The target is a putative tellurite resistance protein from Caudoviricetes.

Target sequence: MFNLFKKKARNAAAEVKKFERKDLMEATVGIAVLIMWADGNAEDSERDKIAKVLANNPALAAFGPEVQSTFNRFDSLCKESGFMLAKVSIMREIQDVKGDPREMEDVLVTGLTVALADGELEEPEEKILRQVATAFGLRIDDYL

Starting binder sequence: SKKEMKKMIKEVYKEVEKMVKKKEGGGSESEVDFSDSDDDSVSEDELFFLLFDYSYIQQILNILIAGKASARALKILAKILEKLAKRL

Modelled complex:
């Protein structure tokens, strides 16, 4: 039955292709990249896994190749500038959704599900999620 | 539709609670009240946000199928499902 739900979600994404929520797409990709790099490193296997999760997200399907290009941009920033500097820049992109309660919650929940993909919430990932929640004025402990 | 989404969330939540109970040795079940909404109309914005809800359900199911989730992780997933259901 999961395949039936996936097909319905893909069809719905095609119907909403005209939505122009670029800031939400970028914030969603941004928190996923921060989680991927949370311990200061990103392995190619983890990179491929996160990229696949984003590519299979039906809400992001309407953005076409922009999802992958945004992912590549943030990932390259982490590689080339170092995670600490890249984190500052990516956190600014994430905060573009600040003030929209629905978008802020969606970004945070995406980060939580990405971080939980391996069945555990690791300390570096939890730190990122707490920092994002604080920037949004949200209580991460409502989810933990 | 919102009704379909709430039904799916409720079913996944029950599975998460069963897994928590199994990992914790048969602890008490948590009672969570899922309120129904009679408003089944969906705007373009609501349809877009329902797609995020589908993505979360898909990811949560993938986590459950892998079978590696700790009791803490399962409790966090249950809270996510509760919040998603309440905002519908």
């Amino acid at each position: 039955m999961f395949n039936l739900f996936k097909k319905k979600a893909r069809n719905a994404a095609a119907e909403v292709k005209k939505f122009e929520r670029k800031d939400l797409m970028e914030a969603t990709v941004g928190i996923a990249v921060l989680i991927m790099w949370a311990d200061g490193n990103a392995e190619d296997s983890e990179r491929d896994k996160i990229a696949k999760v984003l590519a299979n997200n039906p809400a992001l399907a309407a953005f076409g190749p922009e999802v992958q290009s945004t992912f590549n941009r943030f990932d390259s920033l982490c590689k080339e500038s170092g995670f600490m500097l890249a984190k500052v820049s990516i956190m600014r992109e994430i905060q573009d959704v600040k003030g929209d309660p629905r978008e802020m919650e969606d970004v945070l929940v995406t980060g939580l599900t990405v971080a939980l993909a391996d069945g555990e919430l690791e300390e570096p990932e939890e730190k990122i999620l707490r920092q994002v929640a604080t920037a949004f004025g949200l209580r991460i402990d409502d989810y933990l | 539709s919102k009704k379909e989404m709430k039904k799916m969330i409720k079913e996944v939540y029950k599975e998460v609670e069963k897994m928590v109970k199994k990992k914790e040795g048969g602890g008490s079940e948590s009672e969570v009240d899922f309120s129904d909404s009679d408003d089944d109309s969906v705007s373009e914005d609501e349809l877009f946000f329902l797609l995020f809800d589908y993505s979360y359900i898909q990811q949560i199911l993938n986590i459950l199928i892998a079978g590696k989730a700790s009791a803490r992780a399962l409790k966090i997933l249950a809270k996510i499902l509760e919040k998603l259901a309440k905002r519908l």

Every structure and binding outcome here is a prediction drawn from a modeled interface, not a measurement.

## Step 1: Position 52

What does Phe52→Trp do in the binder's second helix?

The swap is predicted to be neutral, so the starting design remains the baseline. Phe52 rests against target Leu24, Ala59 and Asp106. The larger tryptophan also reaches Thr28 and Leu60, while binder Phe49 loses target Glu103. The site seems to accept extra bulk without rewarding it.

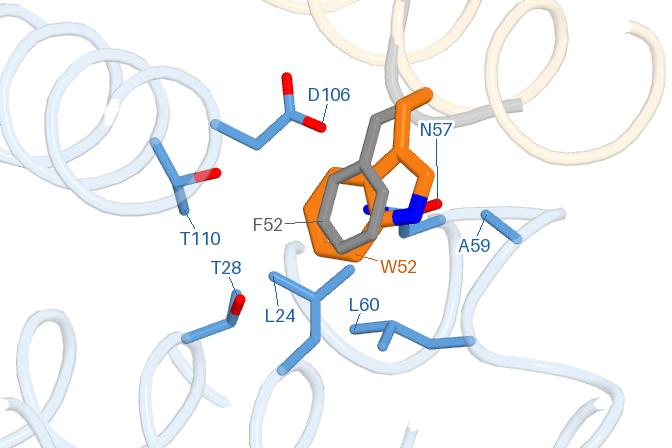
Phe52→Trp near target Leu24, Thr28, Ala59, Leu60 and Asp106, with the old side chain gray, the new one orange and target residues blue. Dashes in these pictures mark polar contacts in a single prediction; the text follows the consensus of the predictions, so the two can differ.

## Step 2: Position 84

How does Leu84→Tyr fare in the third helix?

Predicted affinity is lower, and the swap is dropped. Neither side chain touches the target consistently. Binder Phe52 and Ile80 actually gain contacts, so the interface does not explain the decline.

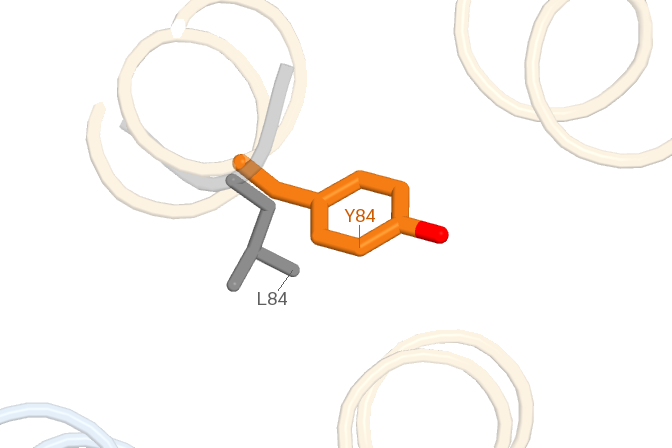
Leu84→Tyr, with no target residue near enough to draw.

## Step 3: Positions 53, 80 and 83

What follows from Asp53→Asn/Ile80→Tyr/Lys83→Tyr?

The set is predicted to be severely deleterious and is discarded. In the baseline, Asp53 forms a salt bridge with target Arg102 while lying near the like-charged Asp106. Ile80 meets target Leu112, and Lys83 lies along target Asp142 and Tyr143. The variant cannot be placed reliably, and this step cannot separate the three swaps.

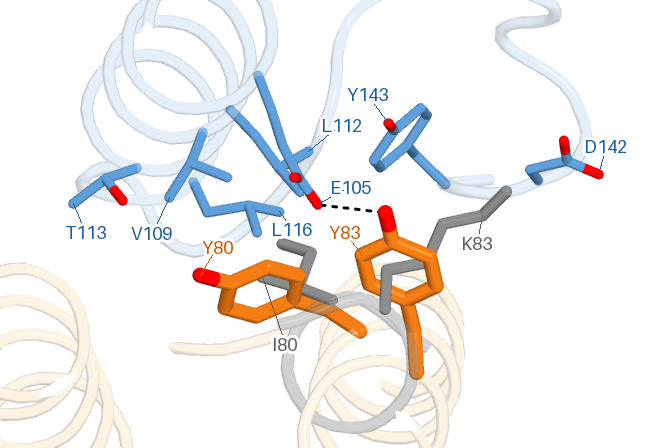
Ile80→Tyr/Lys83→Tyr near target Val109, Leu112, Asp142 and Tyr143.

## Step 4: Position 76

What is the effect of Ile76→Tyr in the third helix?

It is predicted to diminish binding sharply, so isoleucine stays. Ile76 nestles against target Leu116 and Leu144, whereas the tyrosine variant has no dependable bound arrangement. A long ring with a polar tip may fit poorly among these leucines.

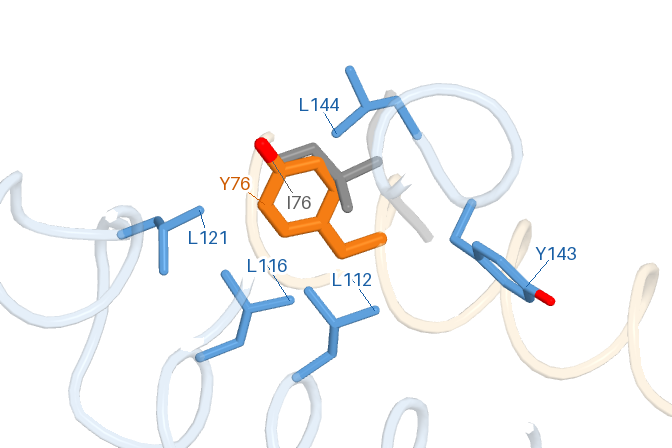
Ile76→Tyr beside target Leu116, Leu121 and Leu144.

## Step 5: Position 54

How does Tyr54→Gln in the second helix compare?

Predicted affinity is higher, and this variant becomes the baseline. Tyr54 leans on target Ala9, while glutamine only grazes target Pro58. Binder Lys83 also gains a salt bridge to target Asp142. A smaller polar residue may suit this lightly engaged position, though the contacts give no firm explanation.

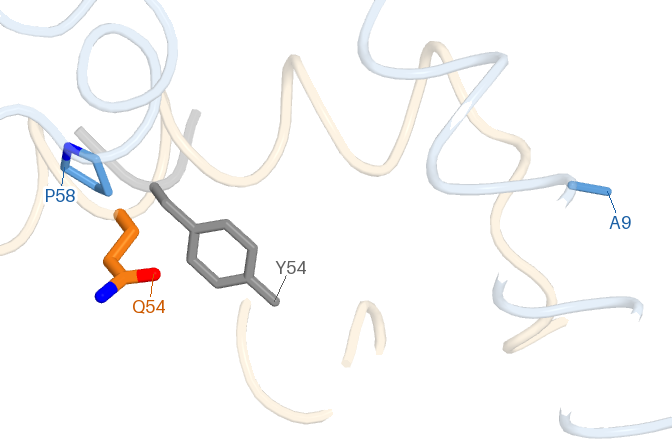
Tyr54→Gln with target Ala9 and Pro58.

## Step 6: Positions 44, 51 and 63

What happens with Glu44→Arg/Leu51→Ile/Ile63→Thr, all in the second helix?

Together they are predicted to be harmful, and none is kept. Position 44 has no lasting target contact either way, and Ile51 retains leucine's contacts with target Pro58 and Ala59. Ile63 sits against target Leu116 and Ala117, but threonine merely brushes these and Gly119. Binder Lys83 also loses its salt bridge. Weaker hydrophobic packing is a plausible cause, but no swap is isolated.

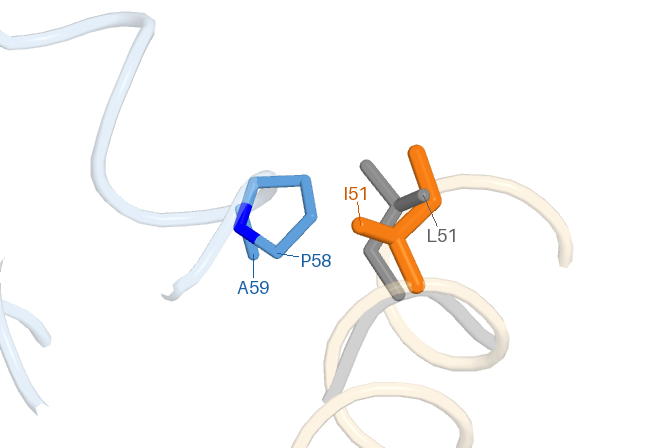
Leu51→Ile, one of the three swaps, beside target Pro58 and Ala59.

## Step 7: Position 80

What does Ile80→Tyr do on its own?

It is predicted to be strongly deleterious and is rejected. Isoleucine's contact with target Leu112 gives way to a complex that cannot be modeled with confidence, suggesting too little room for tyrosine. This swap could account for step 3, although that does not clear the other two.

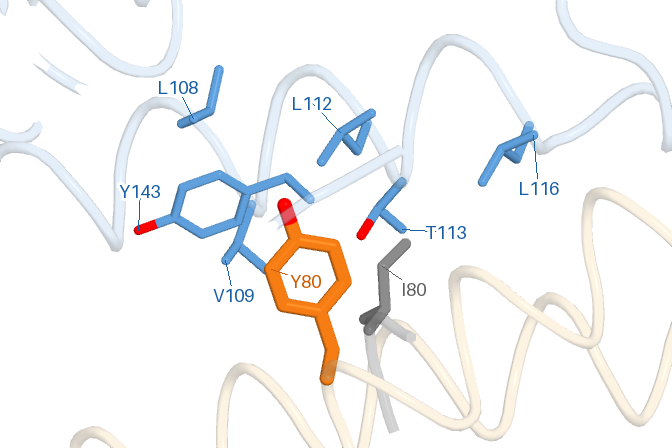
Ile80→Tyr near target Val109, Leu112, Leu116 and Tyr143.

## Step 8: Position 51

How does the binder respond to Leu51→Ser?

The swap is predicted to be harmless but brings no gain, so leucine remains. Serine still meets target Pro58 and Ala59, suggesting that a large hydrophobic group is unnecessary here. Binder Gln54 settles against Pro58, and the bridge from binder Lys83 to target Asp142 disappears without evident cost.

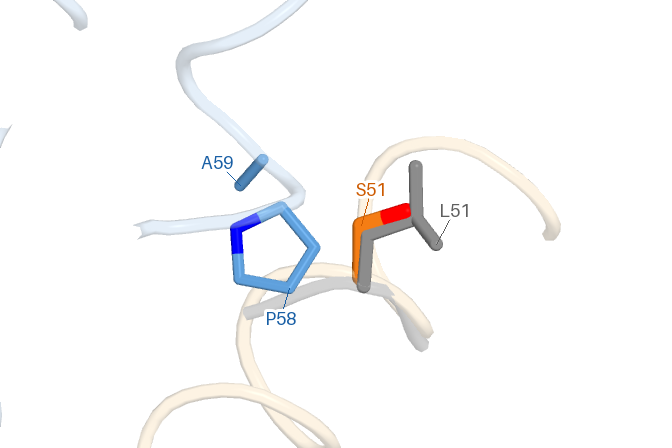
Leu51→Ser next to target Pro58 and Ala59.

## Step 9: Position 72

What comes of Arg72→Phe in the third helix?

Predicted affinity is much lower, and the baseline stands. Arg72 forms a salt bridge with target Glu126, which phenylalanine cannot do, and the variant finds no reliable placement. An uncharged ring probably suits this acidic neighborhood poorly.

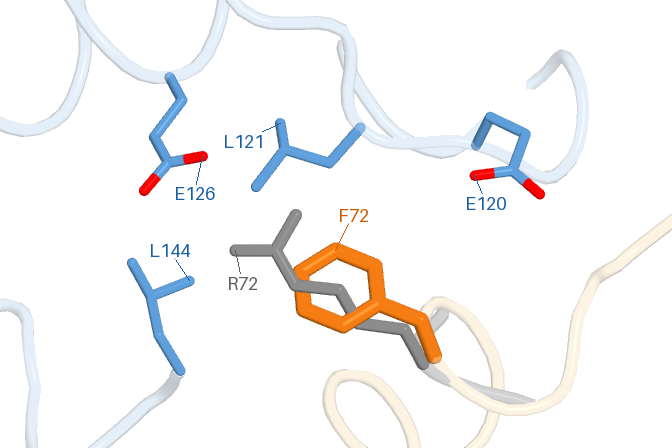
Arg72→Phe, overlaid on the baseline's pose, near target Glu120, Leu121 and Glu126.

## Step 10: Position 49

Where does Phe49→Ile leave the design?

This second-helix swap is predicted to diminish binding and is set aside. Phenylalanine spans target Leu24, Arg102 and Glu103, while isoleucine keeps only Arg102. Binder Phe48 loses target Ala59, though binder Gln54 and Ser55 gain target Pro58. Isoleucine's branching close to the backbone may unsettle the local fit.

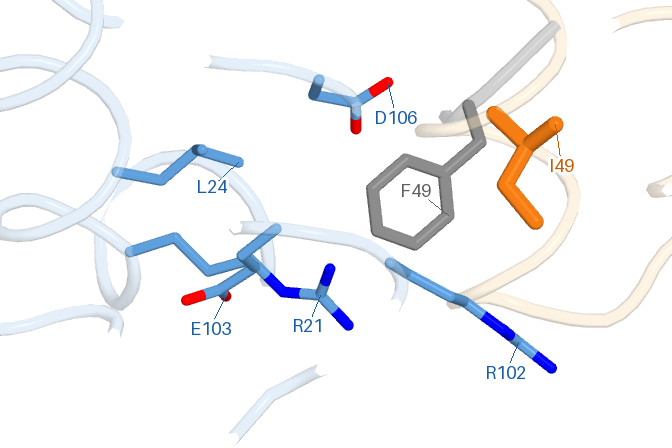
Phe49→Ile among target Leu24, Arg102 and Glu103.

## Step 11: Position 56

What does removing a hydroxyl through Tyr56→Phe do?

It is predicted to be beneficial, and the variant is the new baseline. In the second helix, Tyr56 hydrogen-bonds to target Thr110 and to the backbone and side chain of Asp106. Phenylalanine gives up those bonds but keeps the ring against Asp106, Val109 and Thr110, and binder Phe52 gains target Thr28. The hydrogen bonds may not have repaid the cost of stripping water from the hydroxyl.

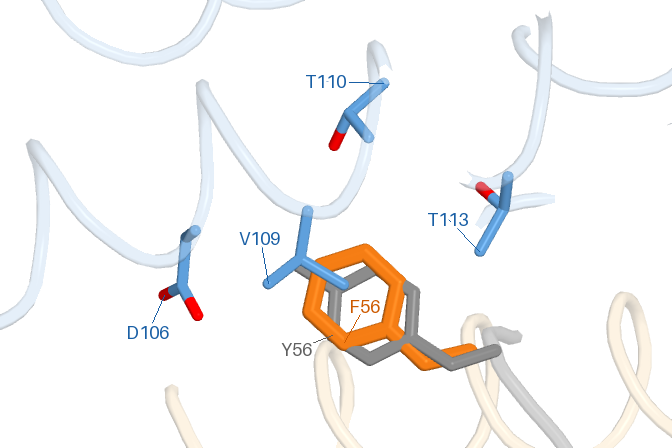
Tyr56→Phe against target Asp106, Val109 and Thr110.

## Step 12: Position 55

How does the neighboring swap Ser55→Asn turn out?

Predicted affinity is about the same, and serine stays. Both small polar side chains lie against Asn57 in a target loop, so the amide appears to add little.

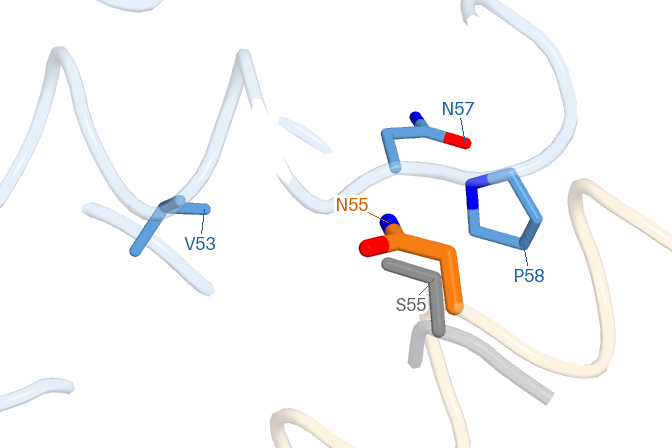
Ser55→Asn near target Val53, Asn57 and Pro58.

## Step 13: Position 49

What is the result of Phe49→Ser?

It is predicted to be neutral and is not adopted. In this baseline, phenylalanine contacts target Arg21, Arg102 and Glu103, whereas serine only skims Arg102 and Asp106. Binder Asp53 loses its bridge to Arg102, and binder Arg87 loses contact with that like-charged residue, perhaps offsetting the loss. Lost ring contacts alone therefore seem not to explain isoleucine's result, although the baselines differ.

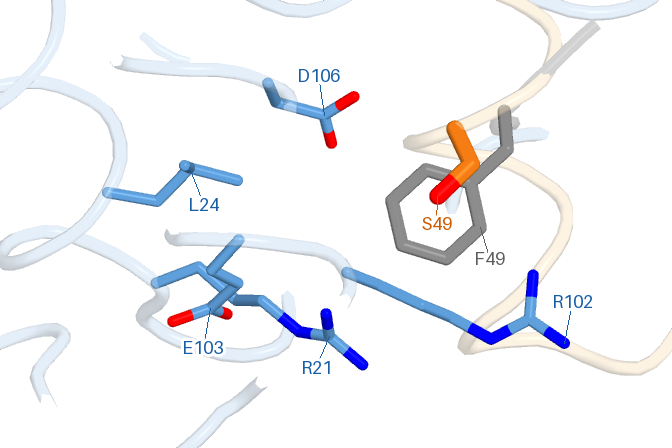
Phe49→Ser near target Arg21, Arg102, Glu103 and Asp106.

## Step 14: Position 87

What happens with Arg87→Leu near the binder's C-terminus?

The swap is predicted to be very harmful, so arginine is retained. Arg87 lies against the like-charged target Arg102 but forms salt bridges with target Glu105 and Asp106. With leucine, no trustworthy complex emerges. The two attractions probably outweigh the nearby repulsion.

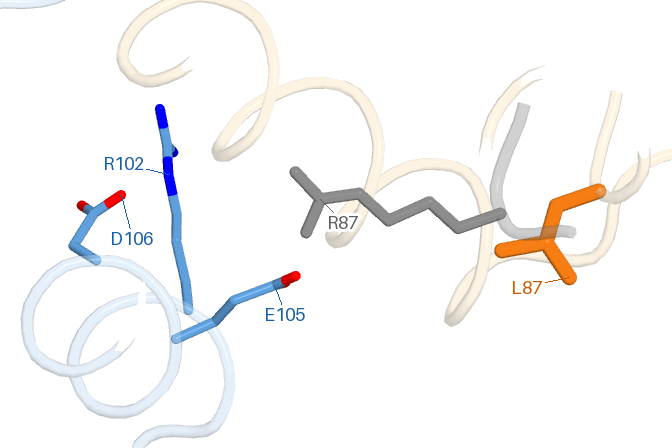
Arg87→Leu with target Arg102, Glu105 and Asp106.

## Step 15: Position 52

How does Phe52→Trp fare with Gln54 and Phe56 in place?

It is again predicted to be neutral, leaving the baseline unchanged. Phenylalanine now touches target Leu24, Thr28, Ala59 and Asp106, so tryptophan adds only Leu60. Binder Asp53 no longer sits close to target Asp106, with no apparent benefit.

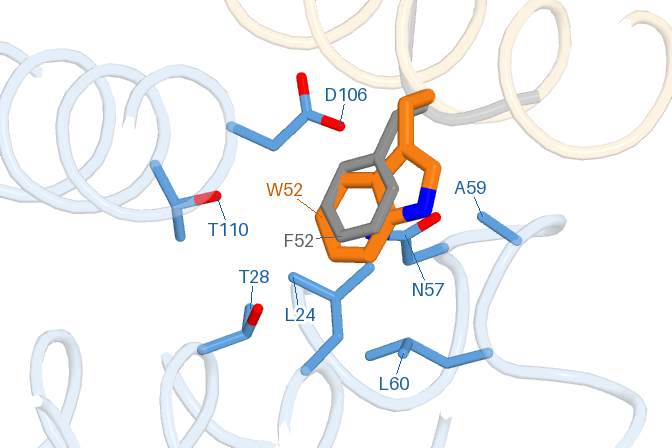
Phe52→Trp among target Leu24, Thr28, Ala59, Leu60 and Asp106.

## Step 16: Position 51

What difference does Leu51→Met make?

Predicted affinity hardly moves, and leucine is kept. The flexible methionine meets the same target residues, Pro58 and Ala59. Together with the serine result, this suggests a permissive position.

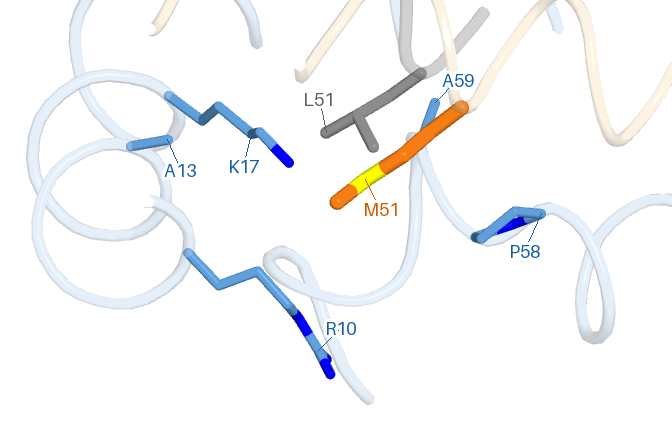
Leu51→Met near target Ala13, Pro58 and Ala59.

## Step 17: Position 44

What does shortening a side chain through Glu44→Asp do?

It is predicted to be harmless, with no advantage to carry forward. Glutamate makes only glancing contact with target Lys17, and aspartate has no consistent partner. The charge is preserved, and there seems to be little contact to lose.

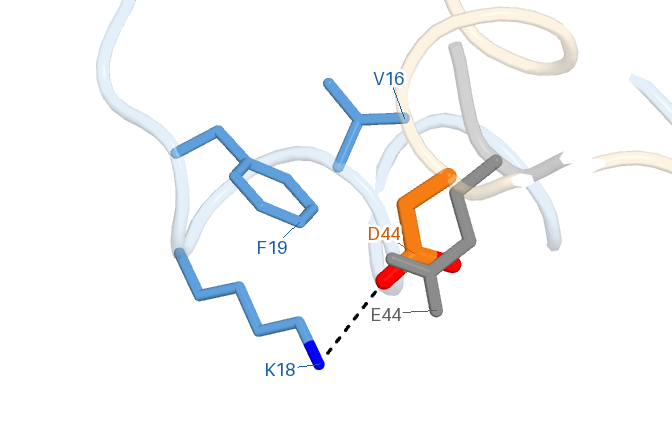
Glu44→Asp near target Val16, Lys18 and Phe19.

## Step 18: Position 72

How does Arg72→Lys compare with the baseline?

The swap is predicted to be neutral, and arginine stays. The salt bridge to target Glu126 fades to a slight touch with lysine. Set beside the phenylalanine result, this suggests that a flexible, positive side chain matters more than the exact bridge.

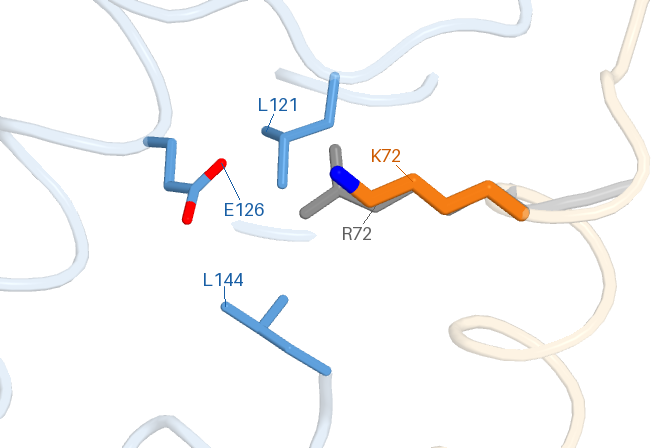
Arg72→Lys near target Leu121, Glu126 and Leu144.

## Step 19: Positions 52, 55 and 78

What is the combined effect of Phe52→Trp/Ser55→Asn/Ala78→Leu?

The set is predicted to boost binding, and all three swaps are kept. Trp52 adds target Leu60 to phenylalanine's contacts, Asn55 stays against target Asn57, and position 78, in the third helix, has no regular target contact before or after. Binder Asp53 is no longer close to target Asp106, and binder Ile63 loses target Ala117. The first two swaps were neutral separately and the third is untested alone, so the gain could come from Leu78 or from the combination.

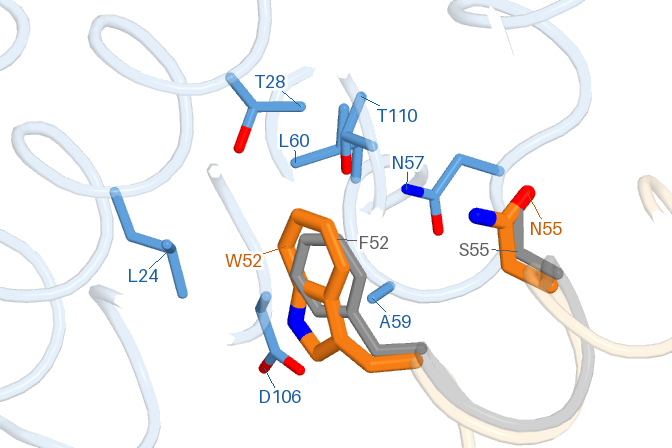
Phe52→Trp/Ser55→Asn near target Leu24, Thr28, Asn57, Ala59 and Leu60.

## What the predictions favor

The best design overall carries Phe52→Trp/Tyr54→Gln/Ser55→Asn/Tyr56→Phe/Ala78→Leu. Its interface is modeled with confidence, and its predicted affinity is far higher than that of the starting design.

Final binder sequence: SKKEMKKMIKEVYKEVEKMVKKKEGGGSESEVDFSDSDDDSVSEDELFFLLWDQNFIQQILNILIAGKASARALKILLKILEKLAKRL

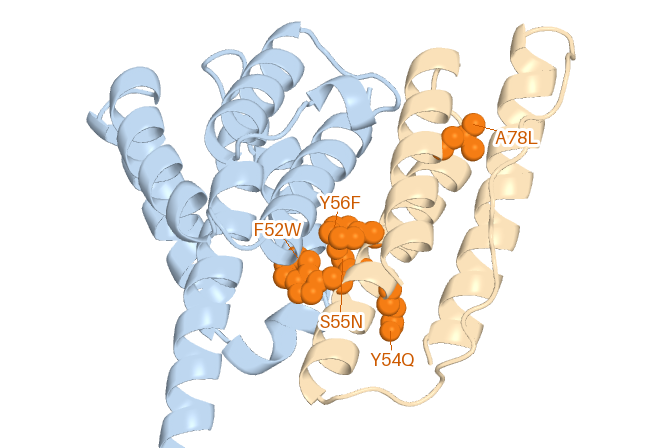
The whole final complex, with the target pale blue, the binder pale orange and the side chains that differ from the start as orange spheres.

The binder's second and third helices carry most of the modeled interface. In the second, the predictions favor phenylalanine over tyrosine at 56, against target Asp106, Val109 and Thr110, and glutamine over tyrosine at 54. Either phenylalanine or tryptophan suits position 52, beside target Leu24 and Ala59. Positions 51 and 55 tolerate the single swaps tried, while 49 accepts serine but disfavors isoleucine.

In the third helix, the predictions favor isoleucine at 76 and 80, facing target Leu116 and Leu112, with a positive residue at either end: arginine or lysine at 72 near target Glu126, and arginine at 87 for target Glu105 and Asp106. The swaps to avoid most are tyrosine at 76 or 80 and hydrophobic replacements for those two charges. Tyrosine at 84 is also disfavored, even without a steady target contact.